The starting design is a 79-residue minibinder with three helices, modelled against an alpha/beta hydrolase from Haematobacter.

Target sequence: MVKMLIVPGLGGAPAPHWQHWLASTVPGALLVEQMDWHRPCPRQWEVELAGILLQHPGAVLVGHGLGASLIARVVASWPQIRVGGALLVAPRGLESFAPPKLPLNVPAVLVASRNDSSLPWLNARRLAEIWQADMLDLGHAGGIDSDSGYGPWPLARHLAQQLVMDGGGRRTLP

Starting design: MSSAAASLASLDAIVRFLLKALKRQRRLRRRSGGRIDDSDVEDILEAVLEEVREEGPRPVTDEELREFDEEMEFVRRGE

Backbone model:
Amino acid sequence: MVKMLIVPGLGGAPAPHWQHWLASTVPGALLVEQMDWHRPCPRQWEVELAGILLQHPGAVLVGHGLGASLIARVVASWPQIRVGGALLVAPRGLESFAPPKLPLNVPAVLVASRNDSSLPWLNARRLAEIWQADMLDLGHAGGIDSDSGYGPWPLARHLAQQLVMDGGGRRTLP
Amino acid sequence: MSSAAASLASLDAIVRFLLKALKRQRRLRRRSGGRIDDSDVEDILEAVLEEVREEGPRPVTDEELREFDEEMEFVRRGE
């Protein structure tokens, strides 16, 4: 049973990216590779991700960059699709594809870096407030990607597995 | 685009909506040499939502579920 869906950003999550490592070390994790980068059309990706969620009800979603924003948009747009929780790392936007300005209504953790040039810290705090997500301050972690040294990343695995365990026992929607 | 969530009250309706949207996206991609843009998808989503609403409430059929599974295979292959 798939319990974790891993959604990369632009360029995908090739080794040694932490999402690649996460997919290889967590039983029941699926890396969503067909959403990477070759033909950037975020609206198409939203439709495709929604379909994937229907095939894996209650899964915890783990996104990086544009993949994190994609998760947020899909979760906000289809609240009837059951999602266990979301770990949203360094969410990004494109000019025509912004993170949603709505509560997500699922357990969510936004992970952000103080020196991410693509997500200023104050913007990250604002997103966490709007999404009603817990925020994790990673300090100076760049873009939280391969280039900033994020390969094997036990903290991310721990947080994602906490969401999986909590999703099994505490998912009450209003 | 307004809220698709507000207009789709059941999972059966969501499956019907996504099936129609996925099929039209793929068909358009093939006509366009593998490229579509966000406005193309917005147009598809608006048309599909109206179609699902005009049909009214009903269960997804076995054929639609088979078609949904087939479309998701195309998604997995990047097609």
């Amino acid at each position: 049973m798939v319990k974790m869906l891993i959604v990369p950003g632009l360029g995908g999550a090739p080794a040694p990216h932490w999402q690649h490592w996460l997919a290889s070390t967590v039983p029941g994790a699926l890396l969503v590779e067909q959403m990477d980068w070759h033909r950037p059309c975020p609206r198409q990706w939203e439709v495709e991700l929604a379909g994937i969620l229907l095939q894996h009800p209650g899964a915890v979603l783990v996104g990086h960059g544009l993949g994190a924003s994609l998760i947020a948009r899909v979760v906000a747009s289809w609240p009837q699709i059951r999602v266990g929780g979301a770990l949203l790392v360094a969410p990004r936007g494109l000019e025509s594809f912004a993170p949603p300005k709505l509560p997500l209504n699922v357990p969510a953790v936004l992970v952000a870096s103080r020196n991410d040039s693509s997500l200023p810290w104050l913007n990250a705090r604002r997103l966490a407030e709007i999404w009603q997500a817990d925020m994790l301050d990673l300090g100076h972690a760049g873009g939280i990607d391969s280039d900033s040294g994020y390969g094997p990343w036990p903290l991310a695995r721990h947080l994602a597995q906490q969401l999986v365990m909590d999703g099994g026992g505490r998912r009450t929607l209003p | 685009m307004s809220s698709a969530a507000a207009s789709l009250a059941s999972l059966d309706a969501i499956v019907r909506f996504l099936l129609k949207a996925l099929k039209r996206q793929r068909r358009l991609r093939r006509r366009s040499g593998g490229r579509i843009d966000d406005s193309d998808v917005e147009d598809i989503l608006e048309a599909v939502l109206e179609e699902v609403r005009e049909e009214g409430p009903r269960p997804v059929t076995d054929e639609e579920l088979r078609e949904f599974d087939e479309e998701m295979e195309f998604v997995r292959r990047g097609e």

The binder gathers around the target helix that runs from P42 to Q55. Binder helix 1 lies along it, with L18 and L22 on a largely nonpolar strip formed by target V47, A50 and L54, and Q25 and R29 near target Q44. Helix 2 meets target R43, while helix 3 covers target E48, G51, I52 and Q55. The binder's N-terminal loop and I14 reach a neighbouring target loop at W78 and Q80.

All structures and binding effects here are computed predictions, and none is an experimental measurement. Each trial makes one or more replacements in the template, meaning the best design so far, and is compared with it.

## Trial 1: E42V/R76E

Binder E42 lies against target R43 and forms a salt bridge with it, and binder R76 hydrogen-bonds to target Q55. With E42V/R76E, predicted binding is greatly reduced, and the template is kept. The model cannot place the variant reliably, so its contacts are unknown. Valine cannot form the salt bridge and glutamate reverses the charge at 76, but the effects of the two cannot be separated.

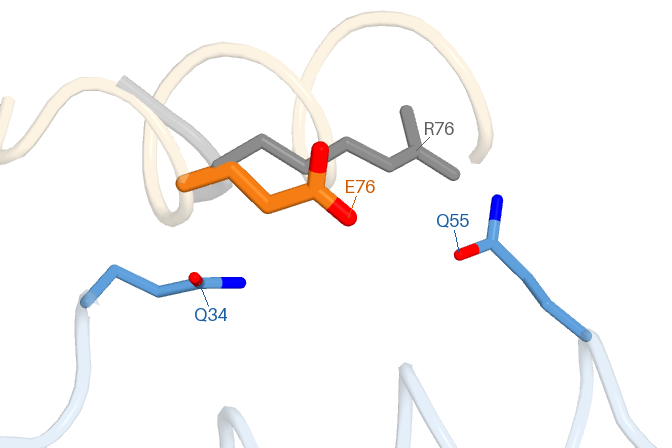
R76E near target Q34 and Q55, with the variant laid onto the earlier design's pose; the old side chain is gray, the new one orange and target residues blue. Here and below, any dashes link polar atoms that lie close in one sampled model; the text counts only contacts that most of the models share.

## Trial 2: R76Q

R76Q alone replaces the binder arginine that hydrogen-bonds to target Q55. Predicted binding is essentially unchanged, so the template stays. Glutamine keeps that bond and adds one from its backbone to target Q34. A neutral polar side chain apparently serves as well as a positive one here.

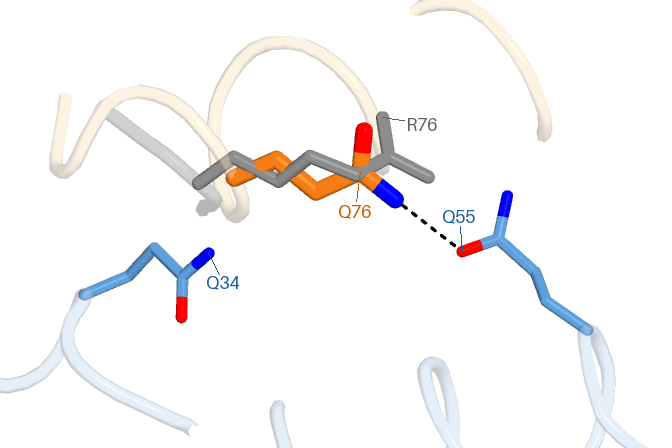
R76Q with target Q34 and Q55.

## Trial 3: V41P

Binder V41, in helix 2, rests against target R43 and Q44. V41P is predicted to impair binding and is dropped. Proline keeps only the R43 contact, and nearby binder I36 and D38 lose their hold on target Q44 and R43, respectively. New contacts from binder L18, A21 and L45 do not compensate. Proline lacks a backbone NH and restricts the chain's shape, so it probably disturbs the start of this helix.

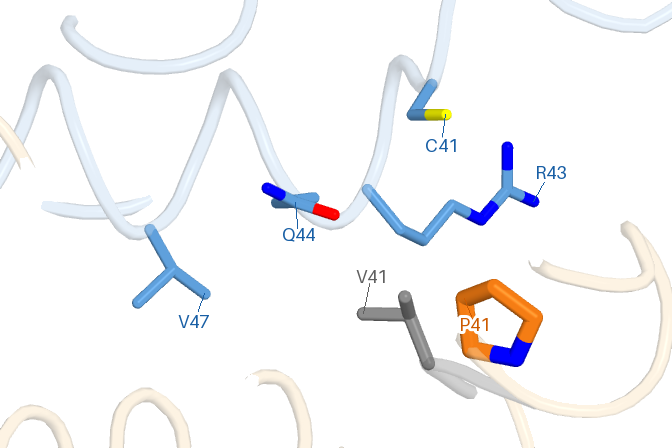
V41P with target C41, R43, Q44 and V47.

## Trial 4: V75E

V75E replaces a helix 3 valine that sits against target E48. The predicted effect is negative, and valine stays. The glutamate only grazes target I52, and binder R29 loses its salt bridge to E48. A likely cause is that a carboxylate is unwelcome beside the target's own negative charge.

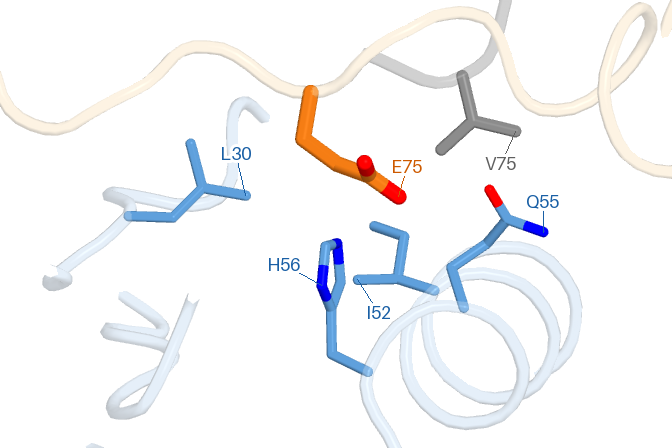
V75E with target L30, I52, Q55 and H56, the old binder laid onto the new pose.

## Trial 5: L22V

Binder L22 reaches from helix 1 to target V47 and E48. With L22V, predicted binding is reduced, and the template is retained. Valine loses E48 and makes only faint contact with V47, although binder F17 gains target W78 and binder V75 gains target I52. The shorter side chain seems unable to span the gap that leucine fills.

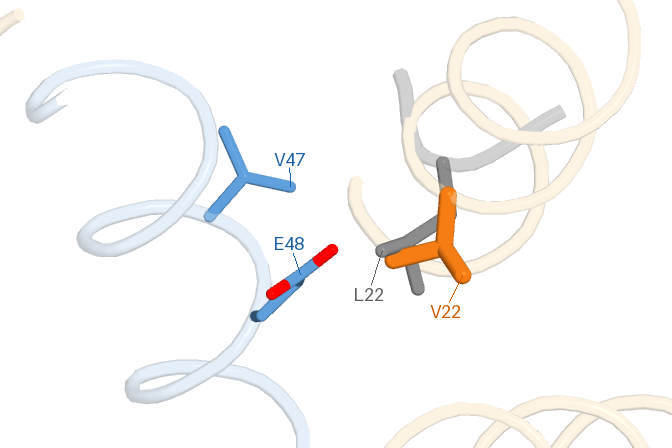
L22V with target V47 and E48.

## Trial 6: R29Q

Binder R29 lies against target Q44, hydrogen-bonds to it and forms a salt bridge with target E48. R29Q leaves predicted binding about the same and is not adopted. Glutamine preserves the hydrogen bond, while the salt bridge goes, as does the packing of binder E42 against target R43. This suggests that the R29 salt bridge adds little, perhaps because water competes well for such charges.

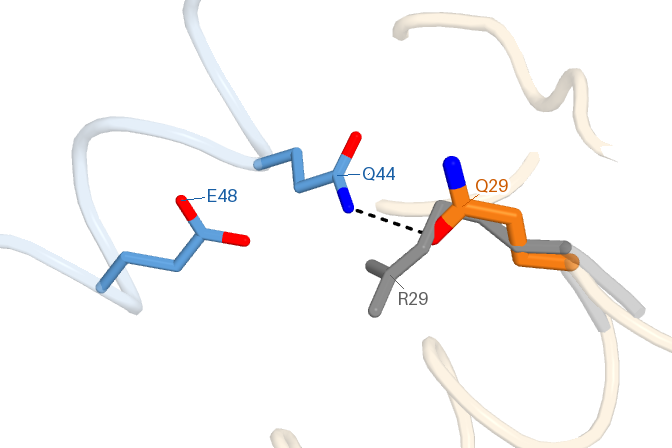
R29Q with target Q44 and E48.

## Trial 7: V75I/R76K

V75I/R76K changes two neighbours in helix 3: V75, which touches target E48, and R76, which hydrogen-bonds to target Q55. The pair is predicted to impair binding, and neither is kept. Isoleucine still meets E48, and both new side chains touch target Q34, but the bond to Q55 is gone. That loss would fit the tolerance of R76Q, which keeps the bond, though the extra bulk at 75 could also be responsible.

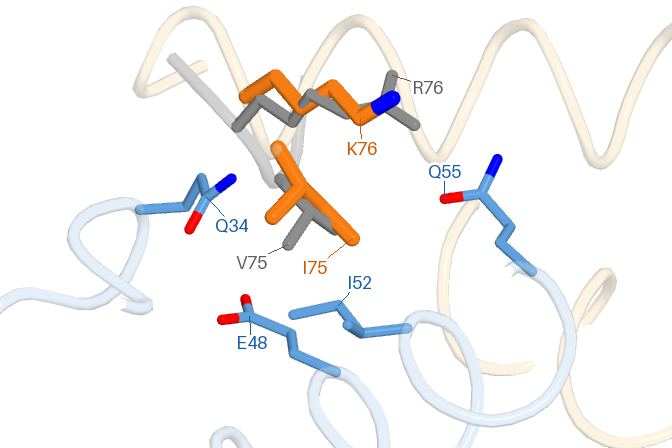
V75I/R76K with target Q34, E48, I52 and Q55.

## Trial 8: F68E/R76A

Binder F68 covers target G51 and L54, and binder R76 bonds to target Q55. The predicted effect of F68E/R76A is strongly negative, so the template stands. No dependable bound arrangement emerges. Glutamate would put a charge on a nonpolar patch, and alanine has no side-chain group to bond with Q55; either or both could matter.

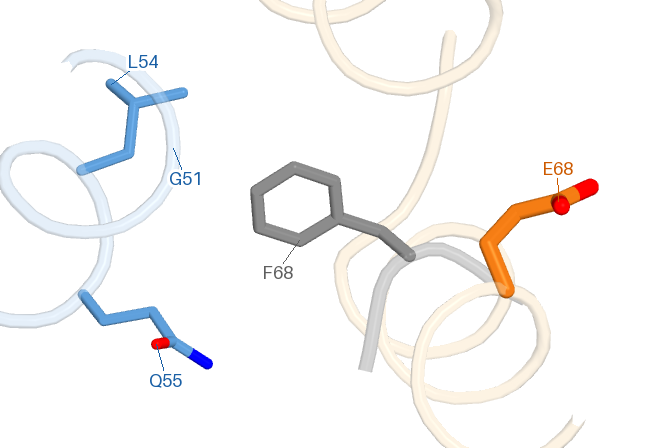
F68E with target G51, L54 and Q55, the variant laid onto the earlier design's pose.

## Trial 9: Q25E

Binder Q25 sits against target Q44 and V47, and Q25E gives it a negative charge with little change in shape. Predicted binding is reduced, and glutamine stays. The new carboxylate lies close to target E48. Binder R29 loses its bonds to Q44 and E48, and binder L18 leaves target L54. Repulsion from E48 probably shifts helix 1.

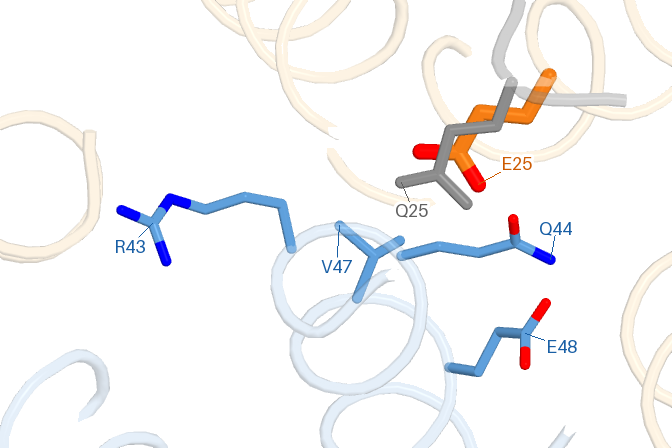
Q25E with target R43, Q44, V47 and E48.

## Trial 10: V41I

V41I enlarges the helix 2 valine that contacts target R43 and Q44. No appreciable change in binding is predicted, and the template remains as it is. Isoleucine touches the same residues. The site appears to have room for another carbon without rewarding it, and isoleucine, unlike proline, retains a normal backbone.

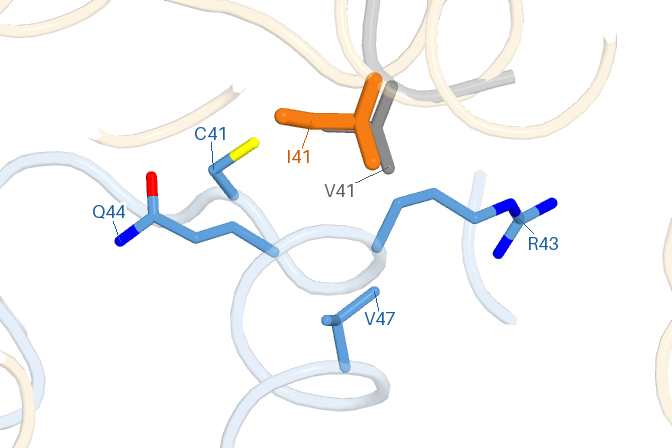
V41I with target C41, R43, Q44 and V47.

## Trial 11: A4I/A5G

In the binder's N-terminal loop, A4 has no persistent target contact, while A5 touches target W78 and bonds through its backbone to target Q80. A4I/A5G is predicted to improve binding, and this variant becomes the template. I4 now lies against W78, G5 forms a backbone-to-backbone hydrogen bond with target S77, and binder F17 also reaches W78. Better nonpolar cover of the tryptophan and a more pliable backbone are both plausible reasons, but this trial cannot tell them apart.

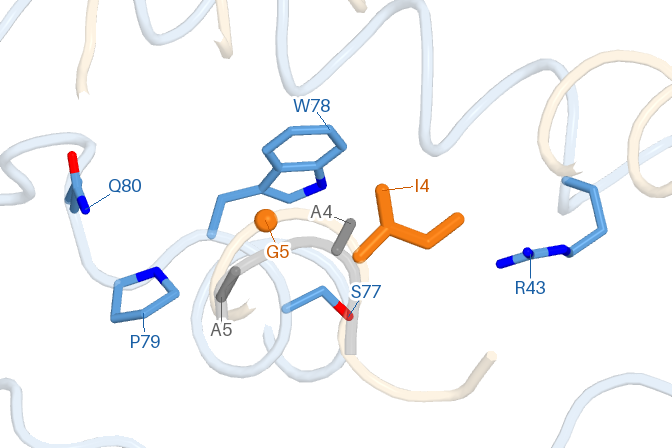
A4I/A5G with target R43, S77, W78, P79 and Q80.

## Trial 12: M72S

Binder M72 stretches across target G51, I52 and Q55. With M72S, predicted binding is sharply reduced, so methionine stays. Serine reaches only Q55. Binder R76 gains target E33, but binder F17, R29 and V75 lose contacts with target W78, Q44 and E48, respectively. Glycine leaves a shallow hollow on the target helix, and a small polar side chain probably leaves it unfilled.

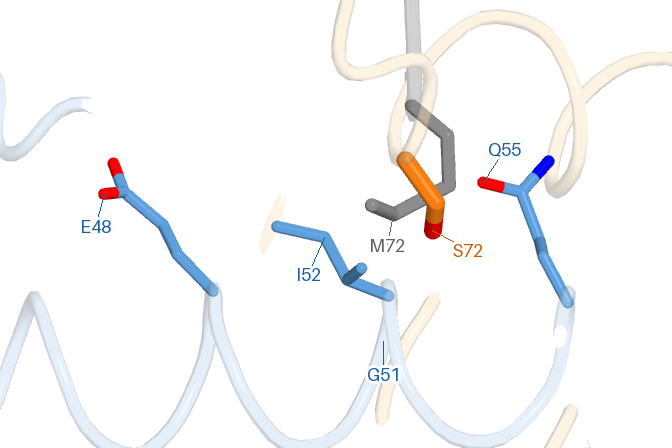
M72S with target E48, G51, I52 and Q55.

## Trial 13: G5V

G5V replaces the template's glycine, whose backbone bonds to that of target S77. Predicted binding is about unchanged, and glycine is retained. Valine touches target P79, which binder A6 gives up, and its backbone bonds to target Q80. The loop seems to have more than one workable arrangement, so glycine's flexibility is unlikely to be essential.

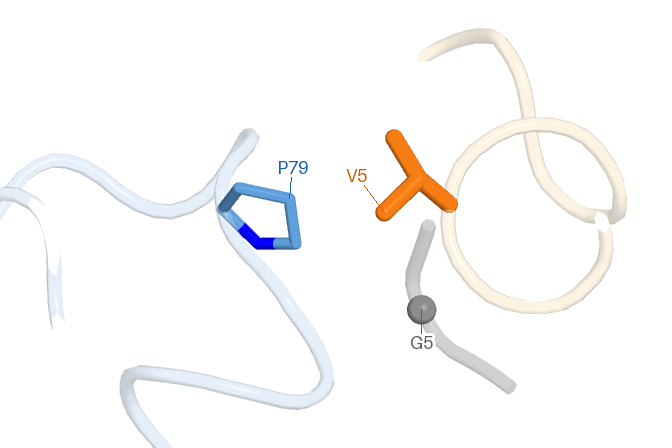
G5V with target P79, the old binder laid onto the new pose.

## Trial 14: M72F

M72F puts an aromatic ring in place of the methionine lying over target G51, I52 and Q55. It is predicted to impair binding severely and is discarded. Phenylalanine contacts target E48 and G51 and makes a backbone hydrogen bond to Q55. I52 passes to binder V75, and binder L22 loses both target V47 and E48. The rigid ring may displace L22. Together with M72S, this suggests that the site needs methionine's reach and flexibility as well as its nonpolar character.

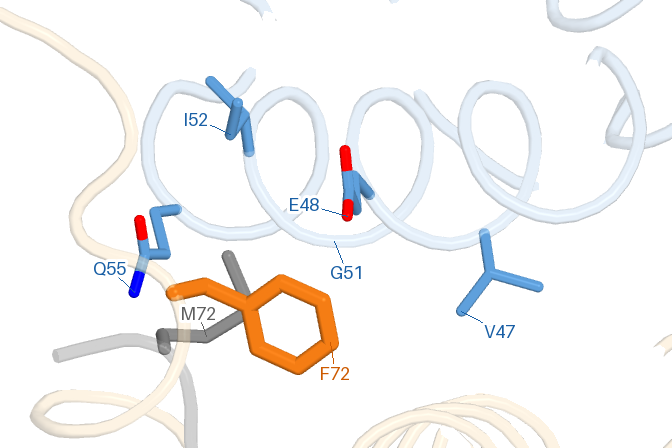
M72F with target V47, E48, G51, I52 and Q55.

## Trial 15: V15H

Binder V15, in helix 1, only brushes target L54. The predicted effect of V15H is positive, and the variant is the new template, carrying A4I/A5G with it. Histidine makes full contact with L54. Its ring extends farther than valine and probably covers the leucine better, so the gain seems to come from packing; no new hydrogen bond appears.

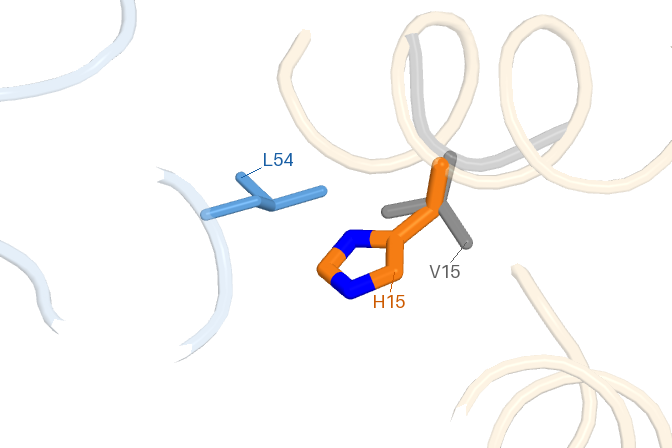
V15H with target L54.

## Trial 16: D38S/G78W

Binder D38 rests on target R43 and hydrogen-bonds to its backbone, while binder G78, near the C-terminus, makes no lasting contact. With D38S/G78W, predicted binding is reduced, and both are dropped. Serine only skims target C41, P42 and R43, and the new tryptophan touches target M35. Binder R29 loses its bond to target Q44, and binder R35 leaves target R39. Losing the aspartate's grip is a plausible cause, but the tryptophan may contribute.

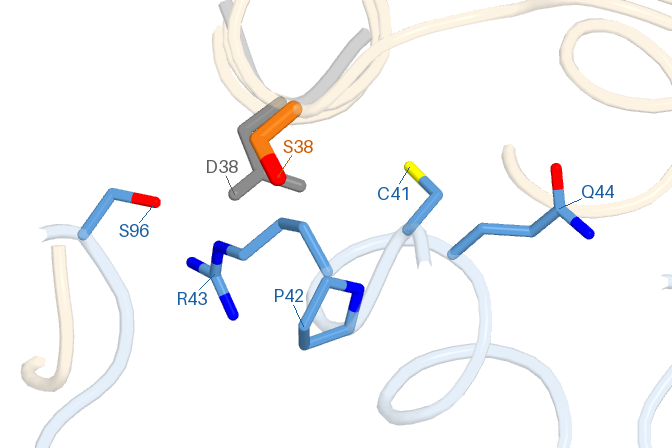
D38S with target C41, P42, R43, Q44 and S96.

## Trial 17: I14W

Binder I14 fits against target W78 and Q80. I14W is predicted to impair binding, so the template is kept. Tryptophan holds both contacts and adds target I81, but binder A6 loses target P79, and binder L8 and L11 lose Q80. The large ring probably crowds out the N-terminal segment, costing more than its own added contact provides.

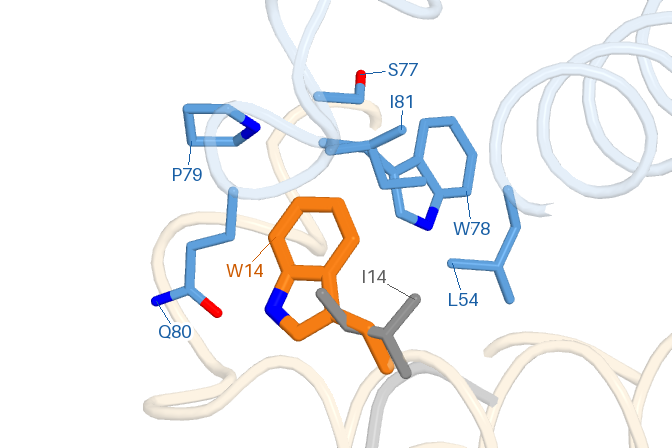
I14W with target L54, S77, W78, P79, Q80 and I81.

## Trial 18: I14H/D38R

I14H/D38R replaces both the isoleucine on target W78 and Q80 and the aspartate bonded to the backbone of target R43. The predicted effect is strongly negative, and the template stands. Histidine keeps the isoleucine's partners, but binder G5 and A6 lose target Q80 and P79, respectively. Arginine loses R43 and merely grazes target C41 and S96. A ring at 14 may again disturb the loop, and a positive charge at 38 is a poor match for R43, though neither effect is isolated.

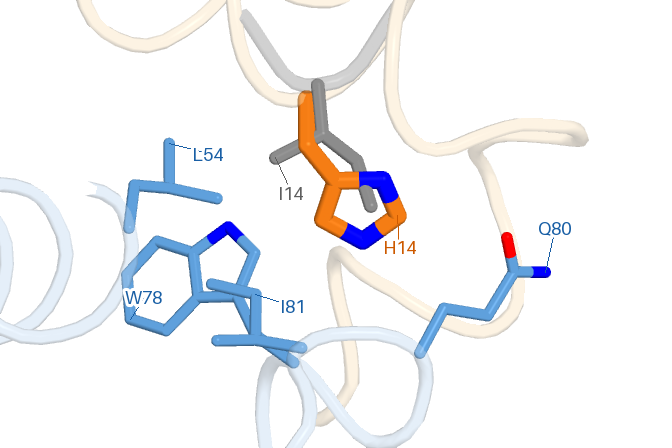
I14H with target L54, W78, Q80 and I81.

## The final design

The best design overall is the trial 15 template, A4I/A5G/V15H. Its predicted binding is improved over the starting design, and its interface is modelled with confidence.

Final sequence: MSSIGASLASLDAIHRFLLKALKRQRRLRRRSGGRIDDSDVEDILEAVLEEVREEGPRPVTDEELREFDEEMEFVRRGE

In this model, binder S2, G5, A6, L8 and L11 engage the target from S77 to I81. The contact between binder I4 and target W78 no longer appears consistently, so the role of I4 remains uncertain. Target Q55 now hydrogen-bonds to binder D69 instead of R76.

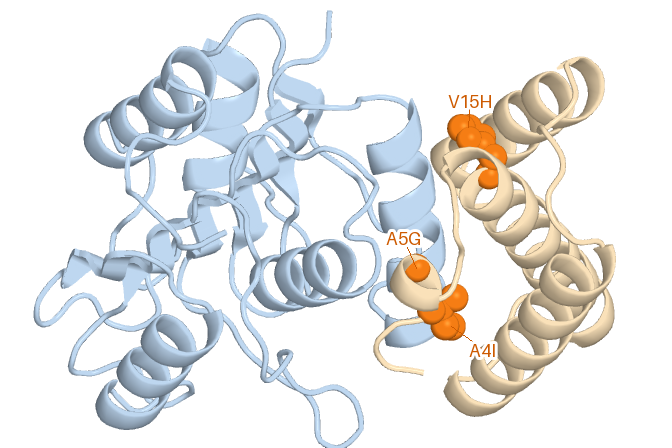
The final complex, with the target pale blue, the binder pale orange and the side chains that differ from the start shown as orange spheres.

## What this target wants

The predictions favor close, well-sized cover of the target surface formed by V47, A50, G51, I52 and L54. Binder L18, L22, F68 and M72 carry this core, although L18 is untested and F68 is changed only in a pair. Position 22 prefers leucine's reach to valine's, position 72 prefers flexible methionine to both serine and phenylalanine, and histidine at 15 extends the cover of L54.

At the target's S77 to I81 stretch, the predictions favor a binder N-terminal loop that lies close and makes backbone hydrogen bonds, with I4 and either glycine or valine at 5. Beside it, a compact isoleucine at 14 fares better than a bulky ring.

Around target R43 and Q44, they favor valine or isoleucine at binder position 41 and, on evidence from paired replacements only, keeping D38 and E42. Binder positions 29 and 76 accept glutamine as readily as arginine, so hydrogen bonding appears to matter more there than charge.

The main things the predictions advise against are negative charge near target E48, as at binder positions 25 and 75, proline at 41, shortened core side chains, and added bulk that displaces neighbouring contacts.